The target is a gamma-glutamyl-gamma-aminobutyrate hydrolase family protein from Galactobacillus timonensis.

Target sequence: TMRAAIIEDMNGYGIVNYIQAISQEGLDVVLTMDPEEVRKCDAVLIPGGLDVDPSLYHEEMNGTQKTDPERDKADFAALKVAVEKRMPVFGICRGIQSINVYFGGSLIQDVPTQVQHPLMHHGPEEPVEIEAVHPIRVERDSFLYRAYGQDTLTVNSYHHQAVKTTADDFRLAASTSDGVIEAMEHKELPIIAVQFHPEKAAFANRHEGCVSGDELFHYFARIIQGK

Starting binder sequence: MIVIELELWGPIDDPPLSEKILREILLYYGMSEEKADEVVERVMRLLRVSNPEISKIRIRLALAKDSGKIVKVEIEIEEEVEEEE

Modelled complex:
Amino acid sequence: TMRAAIIEDMNGYGIVNYIQAISQEGLDVVLTMDPEEVRKCDAVLIPGGLDVDPSLYHEEMNGTQKTDPERDKADFAALKVAVEKRMPVFGICRGIQSINVYFGGSLIQDVPTQVQHPLMHHGPEEPVEIEAVHPIRVERDSFLYRAYGQDTLTVNSYHHQAVKTTADDFRLAASTSDGVIEAMEHKELPIIAVQFHPEKAAFANRHEGCVSGDELFHYFARIIQGK
Amino acid sequence: MIVIELELWGPIDDPPLSEKILREILLYYGMSEEKADEVVERVMRLLRVSNPEISKIRIRLALAKDSGKIVKVEIEIEEEVEEEE
């Protein structure tokens, strides 16, 4: 059985959603922040989390909120292992941001104030986690089009930061009408990433209002198995 | 058989949250409330005696392929060991 590392510990936000999505694909789950445990796996999932420290992309604090140095270190260490071993990687929410920064890119530190005419990329702050729903435009030559077969998807959204420009080694896979990057993939390595939350809409979590997350987890499982 | 390996580092910032999350996972995969409470209690007891700086707890849940339900739970303390000379 192939083993996928999820870069977080048990207390990670929404961790059951990621665990169930990977286990539903028939993969072993290894929840770990230790790069030596990652090295023993076949694939890496980088889940959501707090903001990336802007010093990692050479910026001063300018709208970044609470950061997480332990996830910064763990995400980068896992990516180092994955690149060395050419392991499949799936980044979700914070994961697309960590991946972009690891490869030399930068982030929009606060979408509501730094993007012109922004869509709602999160719901009201209270009650605790209300996500927004919005369309994304899918690039036809992207992994996302291969997974869904559609030019436009309606996705969930809960984030205030975003990729500013894709790192040179990546190509755009999807964006919103306000220009926010919602998906990207590496040009050569099996690395895919999305800004939205397919784990909150996959399998047992499927619901009306946004596209199923199943297709992305099916796609990830196929690239892990070399299909 | 599908295996889920969970990792928890000491010290825990929010022990009630960790207990709640572990219990949620165990119930999700078909463990009874009584057994889940017993497993949670054993994990939290081990954390209280661990050296927080060099210890972690690994929990392995084995799931039956046909039902997706837990058939085995393994709990162990792991310590980082300096490379021997």
């Amino acid at each position: 059985t192939m083993r996928a590392a999820i870069i977080e510990d048990m207390n990670g936000y929404g961790i059951v959603n990621y665990i169930q999505a990977i286990s539903q694909e028939g993969l072993d789950v290894v929840l770990t922040m230790d790069p030596e445990e990652v090295r023993k796996c076949d694939a890496v999932l980088i889940p959501g989390g707090l903001d990336v420290d802007p010093s990692l992309y050479h910026e001063e604090m300018n709208g970044t909120q609470k950061t997480d140095p332990e996830r910064d270190k763990a995400d980068f260490a896992a990516l180092k292992v994955a690149v060395e071993k050419r392991m499949p990687v799936f980044g979700i929410c914070r994961g697309i941001q960590s991946i972009n920064v690891y490869f030399g890119g930068s982030l929009i530190q606060d979408v509501p104030t730094q993007v012109q005419h922004p869509l709602m990329h999160h719901g009201p702050e209270e009650p605790v986690e209300i996500e927004a729903v919005h369309p994304i435009r899918v690039e036809r030559d992207s992994f996302l089009y291969r997974a869904y077969g559609q030019d436009t998807l309606t996705v969930n959204s809960y984030h205030h930061q975003a990729v500013k420009t894709t790192a040179d080694d990546f190509r755009l896979a999807a964006s919103t009408s306000d220009g926010v990057i919602e998906a990207m993939e590496h040009k050569e390595l099996p690395i895919i990433a999305v800004q939205f939350h397919p784990e909150k809409a996959a399998f047992a979590n499927r619901h009306e209002g946004c596209v199923s997350g199943d297709e992305l987890f099916h796609y990830f499982a196929r690239i892990i198995q070399g299909k | 058989m599908i295996v889920i390996e969970l990792e928890l580092w000491g010290p825990i910032d929010d022990p009630p949250l960790s207990e709640k999350i572990l219990r949620e996972i165990l119930l999700y995969y078909g463990m009874s409330e009584e057994k889940a409470d017993e497993v949670v209690e054993r994990v939290m007891r081990l954390l209280r005696v661990s050296n927080p700086e060099i210890s972690k707890i690994r929990i392995r849940l084995a799931l039956a392929k046909d039902s997706g339900k837990i058939v085995k739970v393994e709990i162990e303390i792991e310590e980082e060991v300096e490379e021997e000379e």

Every structure and binding outcome here is computed, and none has been measured.

## Design 1: E5A/L22E

Binder Glu5, on the first strand, forms a salt bridge with target Arg3, while Leu22, on the first helix, rests against target Met10. The takeaway for E5A/L22E is that predicted binding deteriorates sharply. The binder cannot be placed reliably. Either losing the salt bridge or putting charge beside a greasy methionine could be responsible.

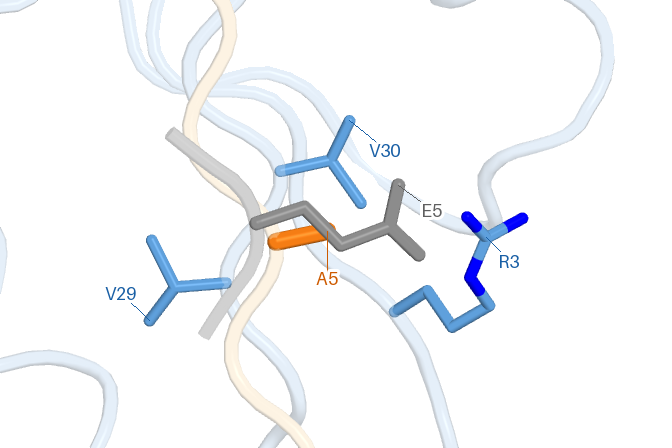
E5A overlaid on the earlier pose near target Arg3, Val29 and Val30, with the old side chain gray, the new one orange and target residues blue. Each close-up shows one of several predicted models, with close polar atoms joined by dashes; the text goes by what most predictions agree on, which may be fewer bonds.

## Design 2: L22V

Again from the starting binder, this changes only Leu22, which contacts target Met10. Predicted binding after L22V is much weaker. Valine only grazes Met10, and binder Tyr29 loses contact with target Ile19. Being hydrophobic is apparently not enough here without leucine's reach.

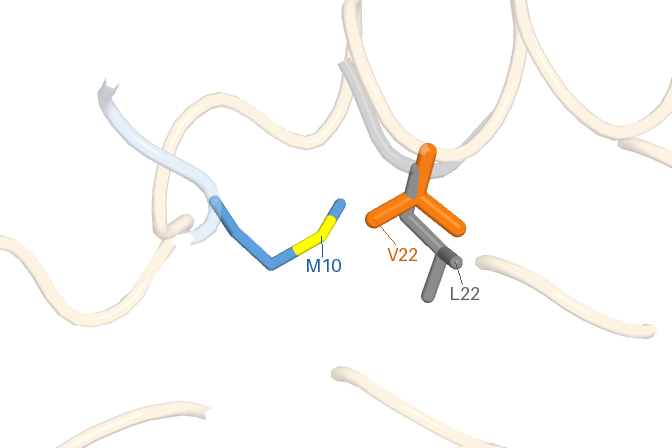
L22V beside target Met10.

## Design 3: L22S/R58Y

Binder Leu22 touches target Met10, and Arg58, on the second strand, pairs with target Glu37. Due to L22S/R58Y, the modelled interaction is severely undermined. No dependable pose emerges. Small, polar serine probably covers Met10 poorly, but tyrosine also removes a positive charge, so the blame cannot be divided.

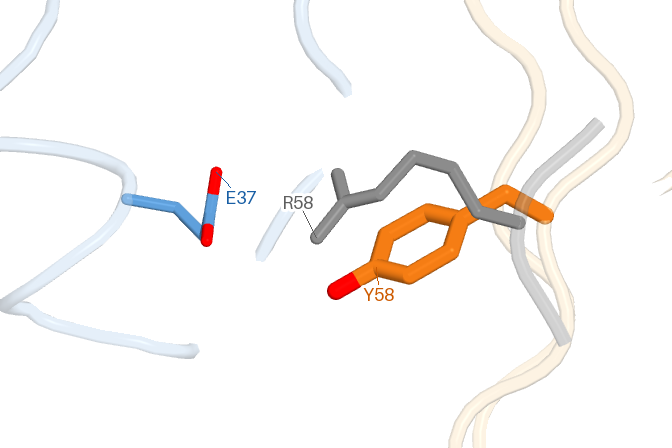
R58Y overlaid on the earlier pose near target Glu37.

## Design 4: I21T

Binder Ile21, on the first helix, lies against target Met10 and Asn11. With I21T in place, predicted binding is stronger than for the starting binder. Threonine hydrogen-bonds to the backbone of Met10 and touches both that residue and target Ile15. It likely suits this loop by offering a hydroxyl to the backbone while keeping a methyl for packing. This becomes the best design so far.

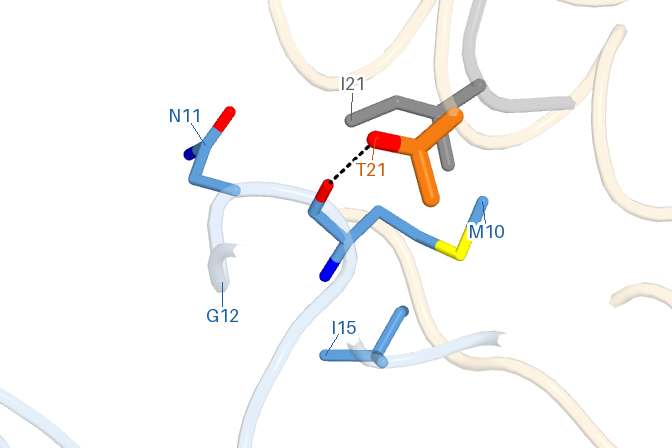
I21T among target Met10, Asn11, Gly12 and Ile15.

## Design 5: V3D/Y29M

Binder Val3 makes backbone hydrogen bonds to target Asp28 and Val29. On the helix, Tyr29 touches target Ile19 and hydrogen-bonds to Ser23. Following V3D/Y29M, the binder is expected to bind far less tightly. Its placement becomes uncertain. Aspartate is a poor strand former and may repel Asp28, while methionine lacks tyrosine's hydroxyl.

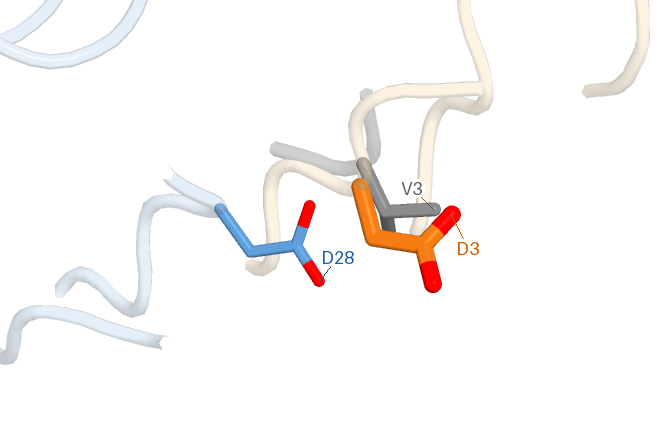
V3D beside target Asp28.

## Design 6: L8E/Y28L

Binder Leu8, on the first strand, touches target Met10, and helical Tyr28 lies against target Val16 and Gln20, hydrogen-bonding to the latter. L8E/Y28L greatly weakens predicted binding. The pose shifts, Glu8 sits near the like-charged target Glu70, and Leu28 keeps only a packing contact with Gln20. Both repulsion and lost surface contact may contribute.

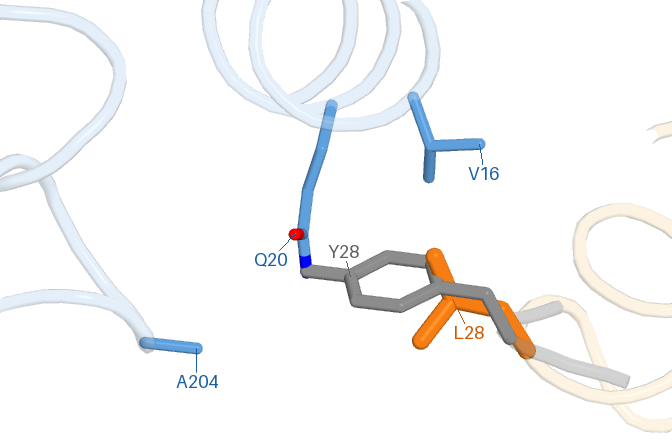
Y28L near target Val16, Gln20 and Ala204.

## Design 7: I2L/R58K

Binder Ile2, early in the first strand, touches target Gly26, and Arg58 pairs with target Glu37. For I2L/R58K, predicted binding holds steady. Leucine also reaches target Ser23 and Leu27, and lysine keeps the salt bridge. The chemistry is conserved, and the extra contacts bring no evident net gain. Neither substitution is kept.

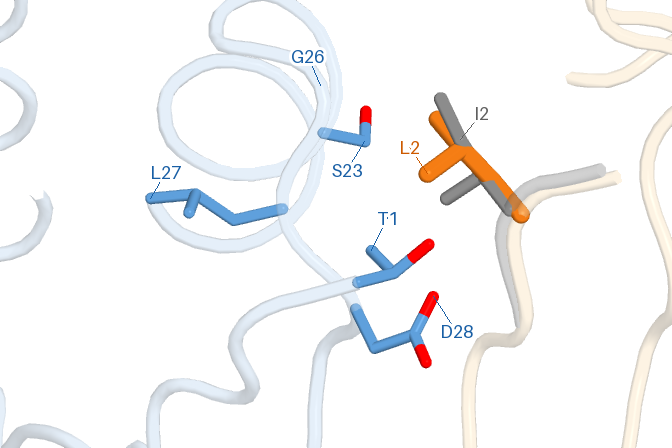
I2L near target Thr1, Ser23, Gly26, Leu27 and Asp28.

## Design 8: E5K/I25V

Binder Glu5 pairs with target Arg3, and helical Ile25 covers target Met10, Val16 and Ile19. Computed binding after E5K/I25V is far weaker. The model finds no trustworthy arrangement. Lysine would put positive charge against Arg3, and valine would offer less to the hydrophobic patch; either could be costly.

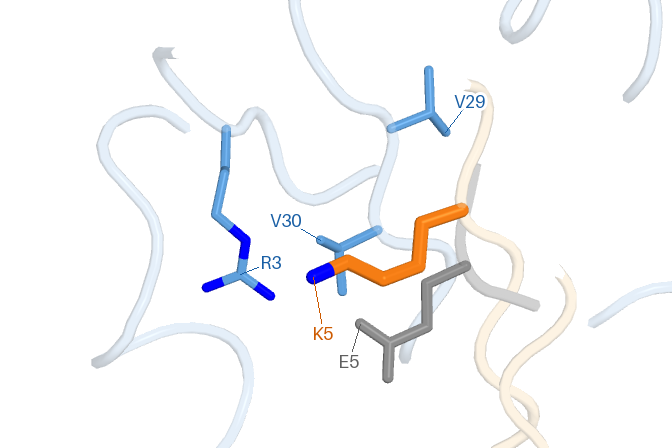
E5K near target Arg3, Val29 and Val30.

## Design 9: L22F

Here phenylalanine replaces binder Leu22, next to target Met10. Due to L22F, the predicted interaction is undermined. The ring still touches Met10, while binder Glu7 loses its packing against target Thr32 and some contacts form elsewhere. These changes do not clearly explain the loss, though with valine also faring poorly, leucine's shape probably matters.

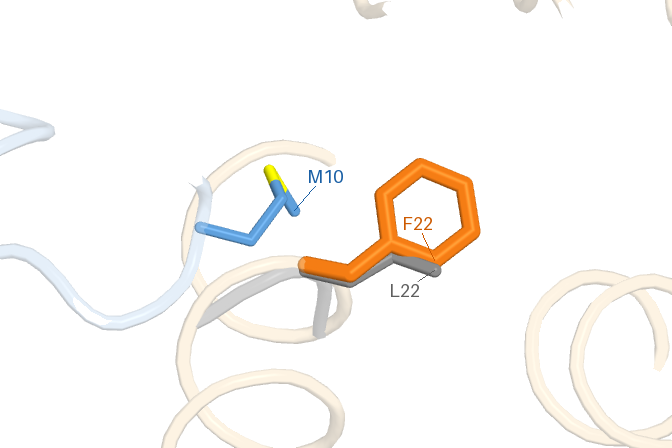
L22F beside target Met10.

## Design 10: E5D/L8F

Binder Glu5 pairs with target Arg3 but lies near the acidic target Glu37, and Leu8 touches target Met10. With E5D/L8F in place, predicted binding is about the same as for the best design so far. Aspartate keeps the salt bridge and sits clear of Glu37, and phenylalanine still meets Met10. Preserving charge and hydrophobicity seems sufficient here, but the pair is not retained.

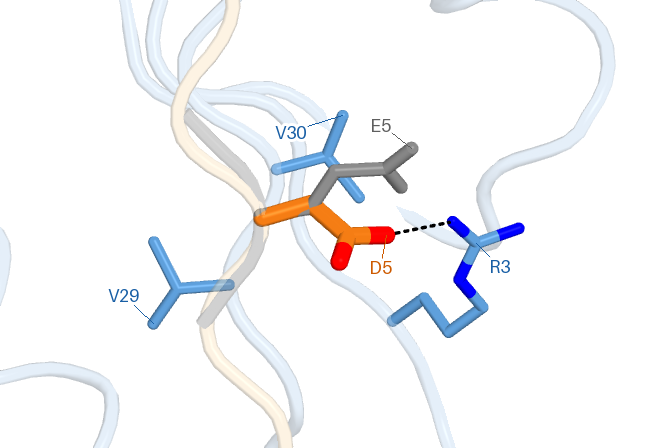
E5D near target Arg3, Val29 and Val30.

## Design 11: V3I

Binder Val3 holds target Asp28 and Val29 through its backbone. Following V3I, the binder is expected to bind about as tightly as before. Isoleucine preserves those bonds and adds a contact with Asp28. Both side chains favor strands, which may be what counts here. Val3 stays.

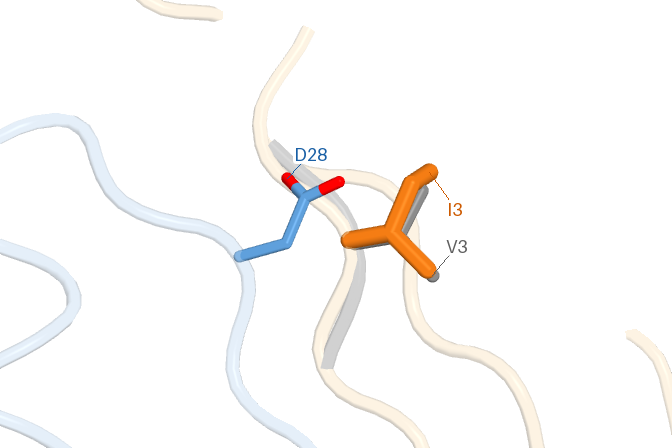
V3I beside target Asp28.

## Design 12: S18L

Binder Ser18, on the first helix, only brushes target Met10 and Asn11. S18L weakens predicted binding. Leucine presses against Met10 and its backbone bonds to Asn11, but binder Tyr28 loses its hydrogen bond to target Gln20. The added bulk may nudge the helix, though the contacts alone do not settle this.

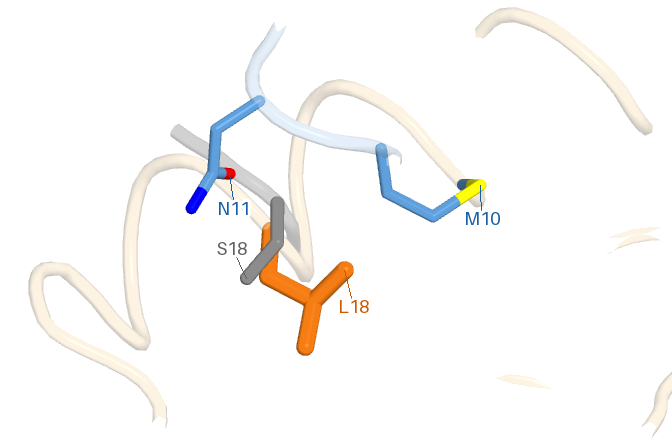
S18L beside target Met10 and Asn11.

## Design 13: E7Q/L17Q

Binder Glu7, on the first strand, hydrogen-bonds to target Thr32 and sits near Glu37. Helical Leu17 touches target Asn11 and Tyr13. The takeaway for E7Q/L17Q is that predicted binding improves. Gln7 now lies against Glu37, and Gln17 keeps contact with Asn11. Relief of repulsion between acids is a plausible reason, although neither substitution is tried alone. Both are carried forward.

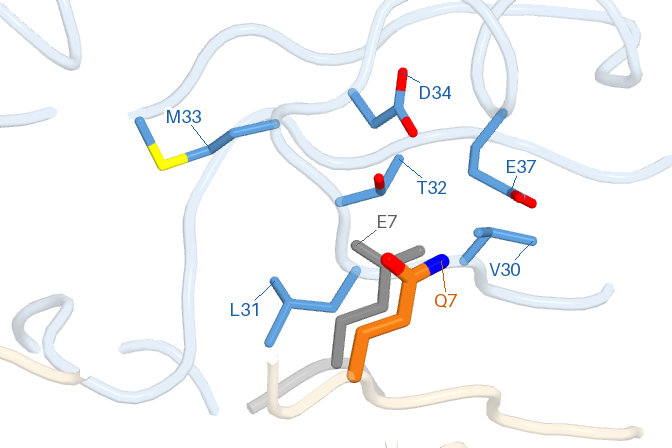
E7Q near target Val30, Thr32, Asp34 and Glu37.

## Design 14: L22E

Binder Leu22 still rests on target Met10, and this time glutamate is introduced on its own. Predicted binding after L22E is much weaker. No reliable pose remains. This substitution alone can therefore disrupt the modelled interface, probably because burying a carboxylate against methionine is expensive.

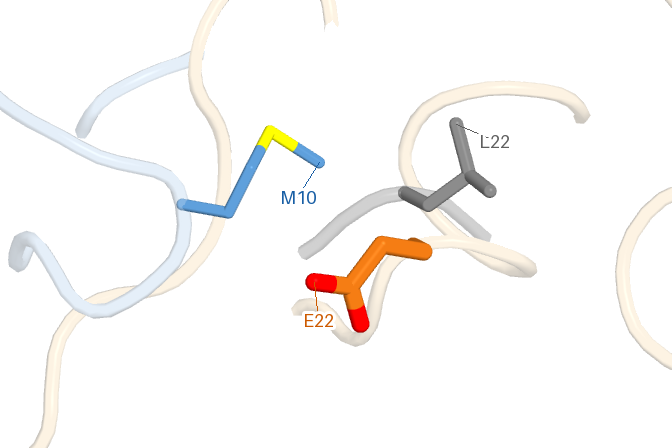
L22E overlaid on the earlier pose beside target Met10.

## Design 15: E5D/R58K

Binder Glu5 and Arg58 form salt bridges with target Arg3 and Glu37, respectively. Due to E5D/R58K, the computed interaction is undermined. Both bridges disappear, and Asp5 keeps only a backbone link to target Leu31. Each substitution kept its bridge in an earlier, neutral design, so the shorter side chains may be marginal, depending on their surroundings.

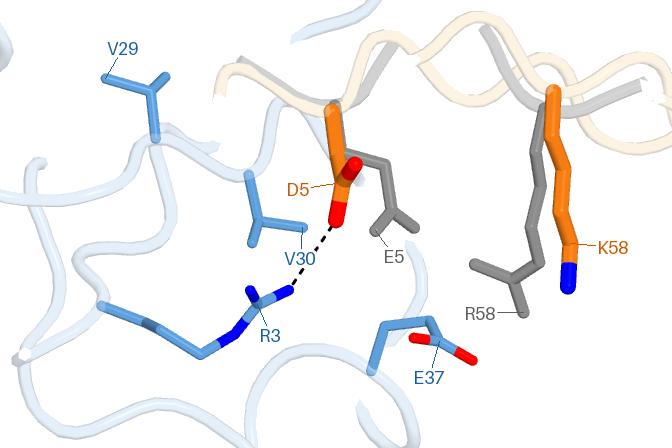
E5D/R58K near target Arg3, Val29, Val30 and Glu37.

## Design 16: L6I/D13R

Binder Leu6, on the first strand, touches target Met10 and Leu31, while Asp13, in the following loop, just skims target Asn11. With L6I/D13R in place, predicted binding is stronger than for the best design so far. Isoleucine keeps leucine's contacts, and arginine forms salt bridges with target Glu8, Asp9 and Asp68. Matching this acidic patch is the likely gain, although D13R is not isolated. Both substitutions are kept.

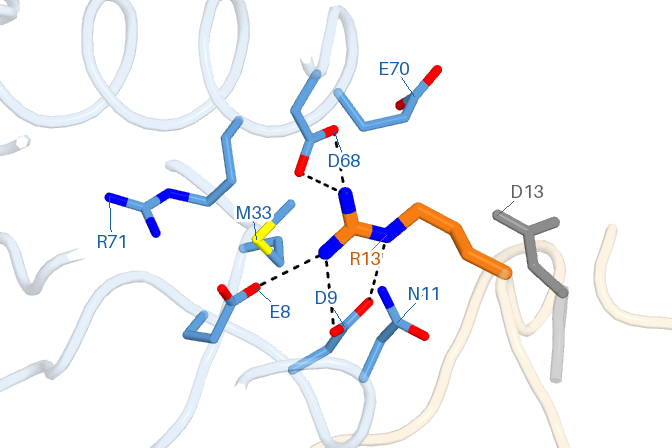
D13R near target Glu8, Asp9, Asn11, Asp68 and Glu70.

## Design 17: L22N/E24N

On the binder helix, Leu22 contacts target Met10, and Glu24 lightly touches target Val16. Following L22N/E24N, the binder is expected to bind less tightly. Asn22 still meets Met10, but Asn24 makes no lasting contact. A polar amide is probably a poorer partner for methionine, though E24N may contribute.

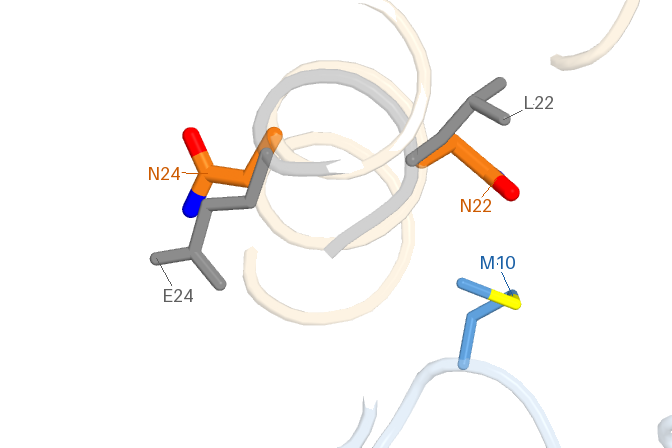
L22N/E24N with target Met10.

## Design 18: L8I

Binder Leu8 lies against target Met10. L8I leaves predicted binding essentially as it is. Isoleucine makes the same contact, suggesting that this position accepts different hydrophobic shapes. The substitution is not kept.

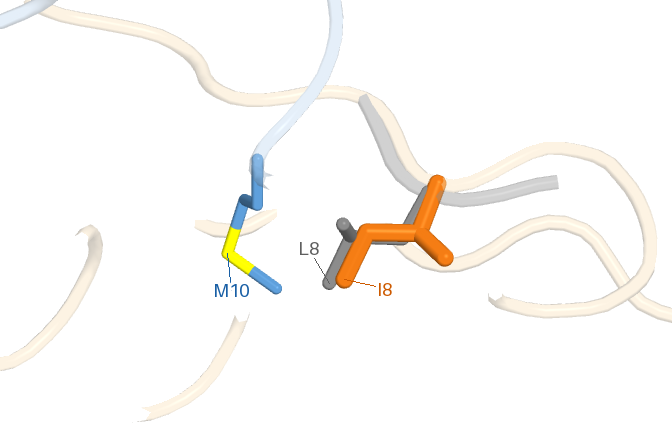
L8I beside target Met10.

## What this target wants

The best design overall is design 16, which carries L6I/E7Q/D13R/L17Q/I21T and is predicted to bind far better than the starting binder.

Final sequence: MIVIEIQLWGPIRDPPQSEKTLREILLYYGMSEEKADEVVERVMRLLRVSNPEISKIRIRLALAKDSGKIVKVEIEIEEEVEEEE

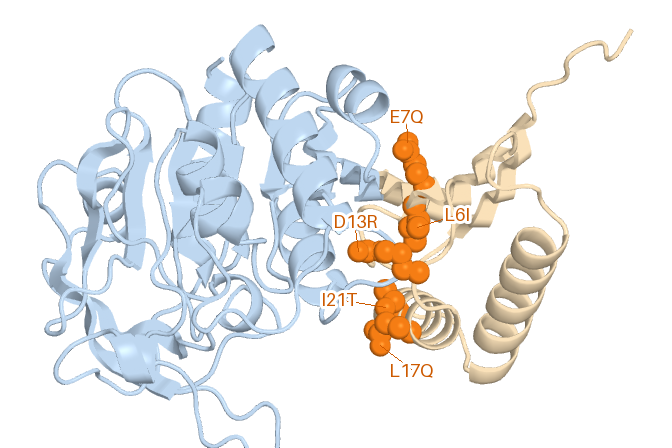
The final complex, with the target pale blue, the binder pale orange and side chains that differ from the start as orange spheres.

The predictions favor a binder strand that pairs with target Val29 and Leu31 through backbone bonds from positions 3, 5 and 7. Valine or isoleucine suits position 3, an acid facing target Arg3 suits position 5, and neutral glutamine appears to suit position 7, beside target Glu37.

Around target Met10, they favor hydrophobic side chains at binder positions 6 and 8 and, above all, leucine at 22, where every replacement tried fares worse. Nearby, position 18 does better with serine than leucine, and threonine at 21 bonds to the target backbone. Binder Ile25, Tyr28 and Tyr29 cover the target helix from Val16 to Ser23, though none is varied alone. Arginines at binder positions 13 and 58 complement the target's acids.

The modelled results argue against charge or a poorly fitting shape beside Met10, like charges facing each other, and shortening both salt-bridging side chains at positions 5 and 58 together.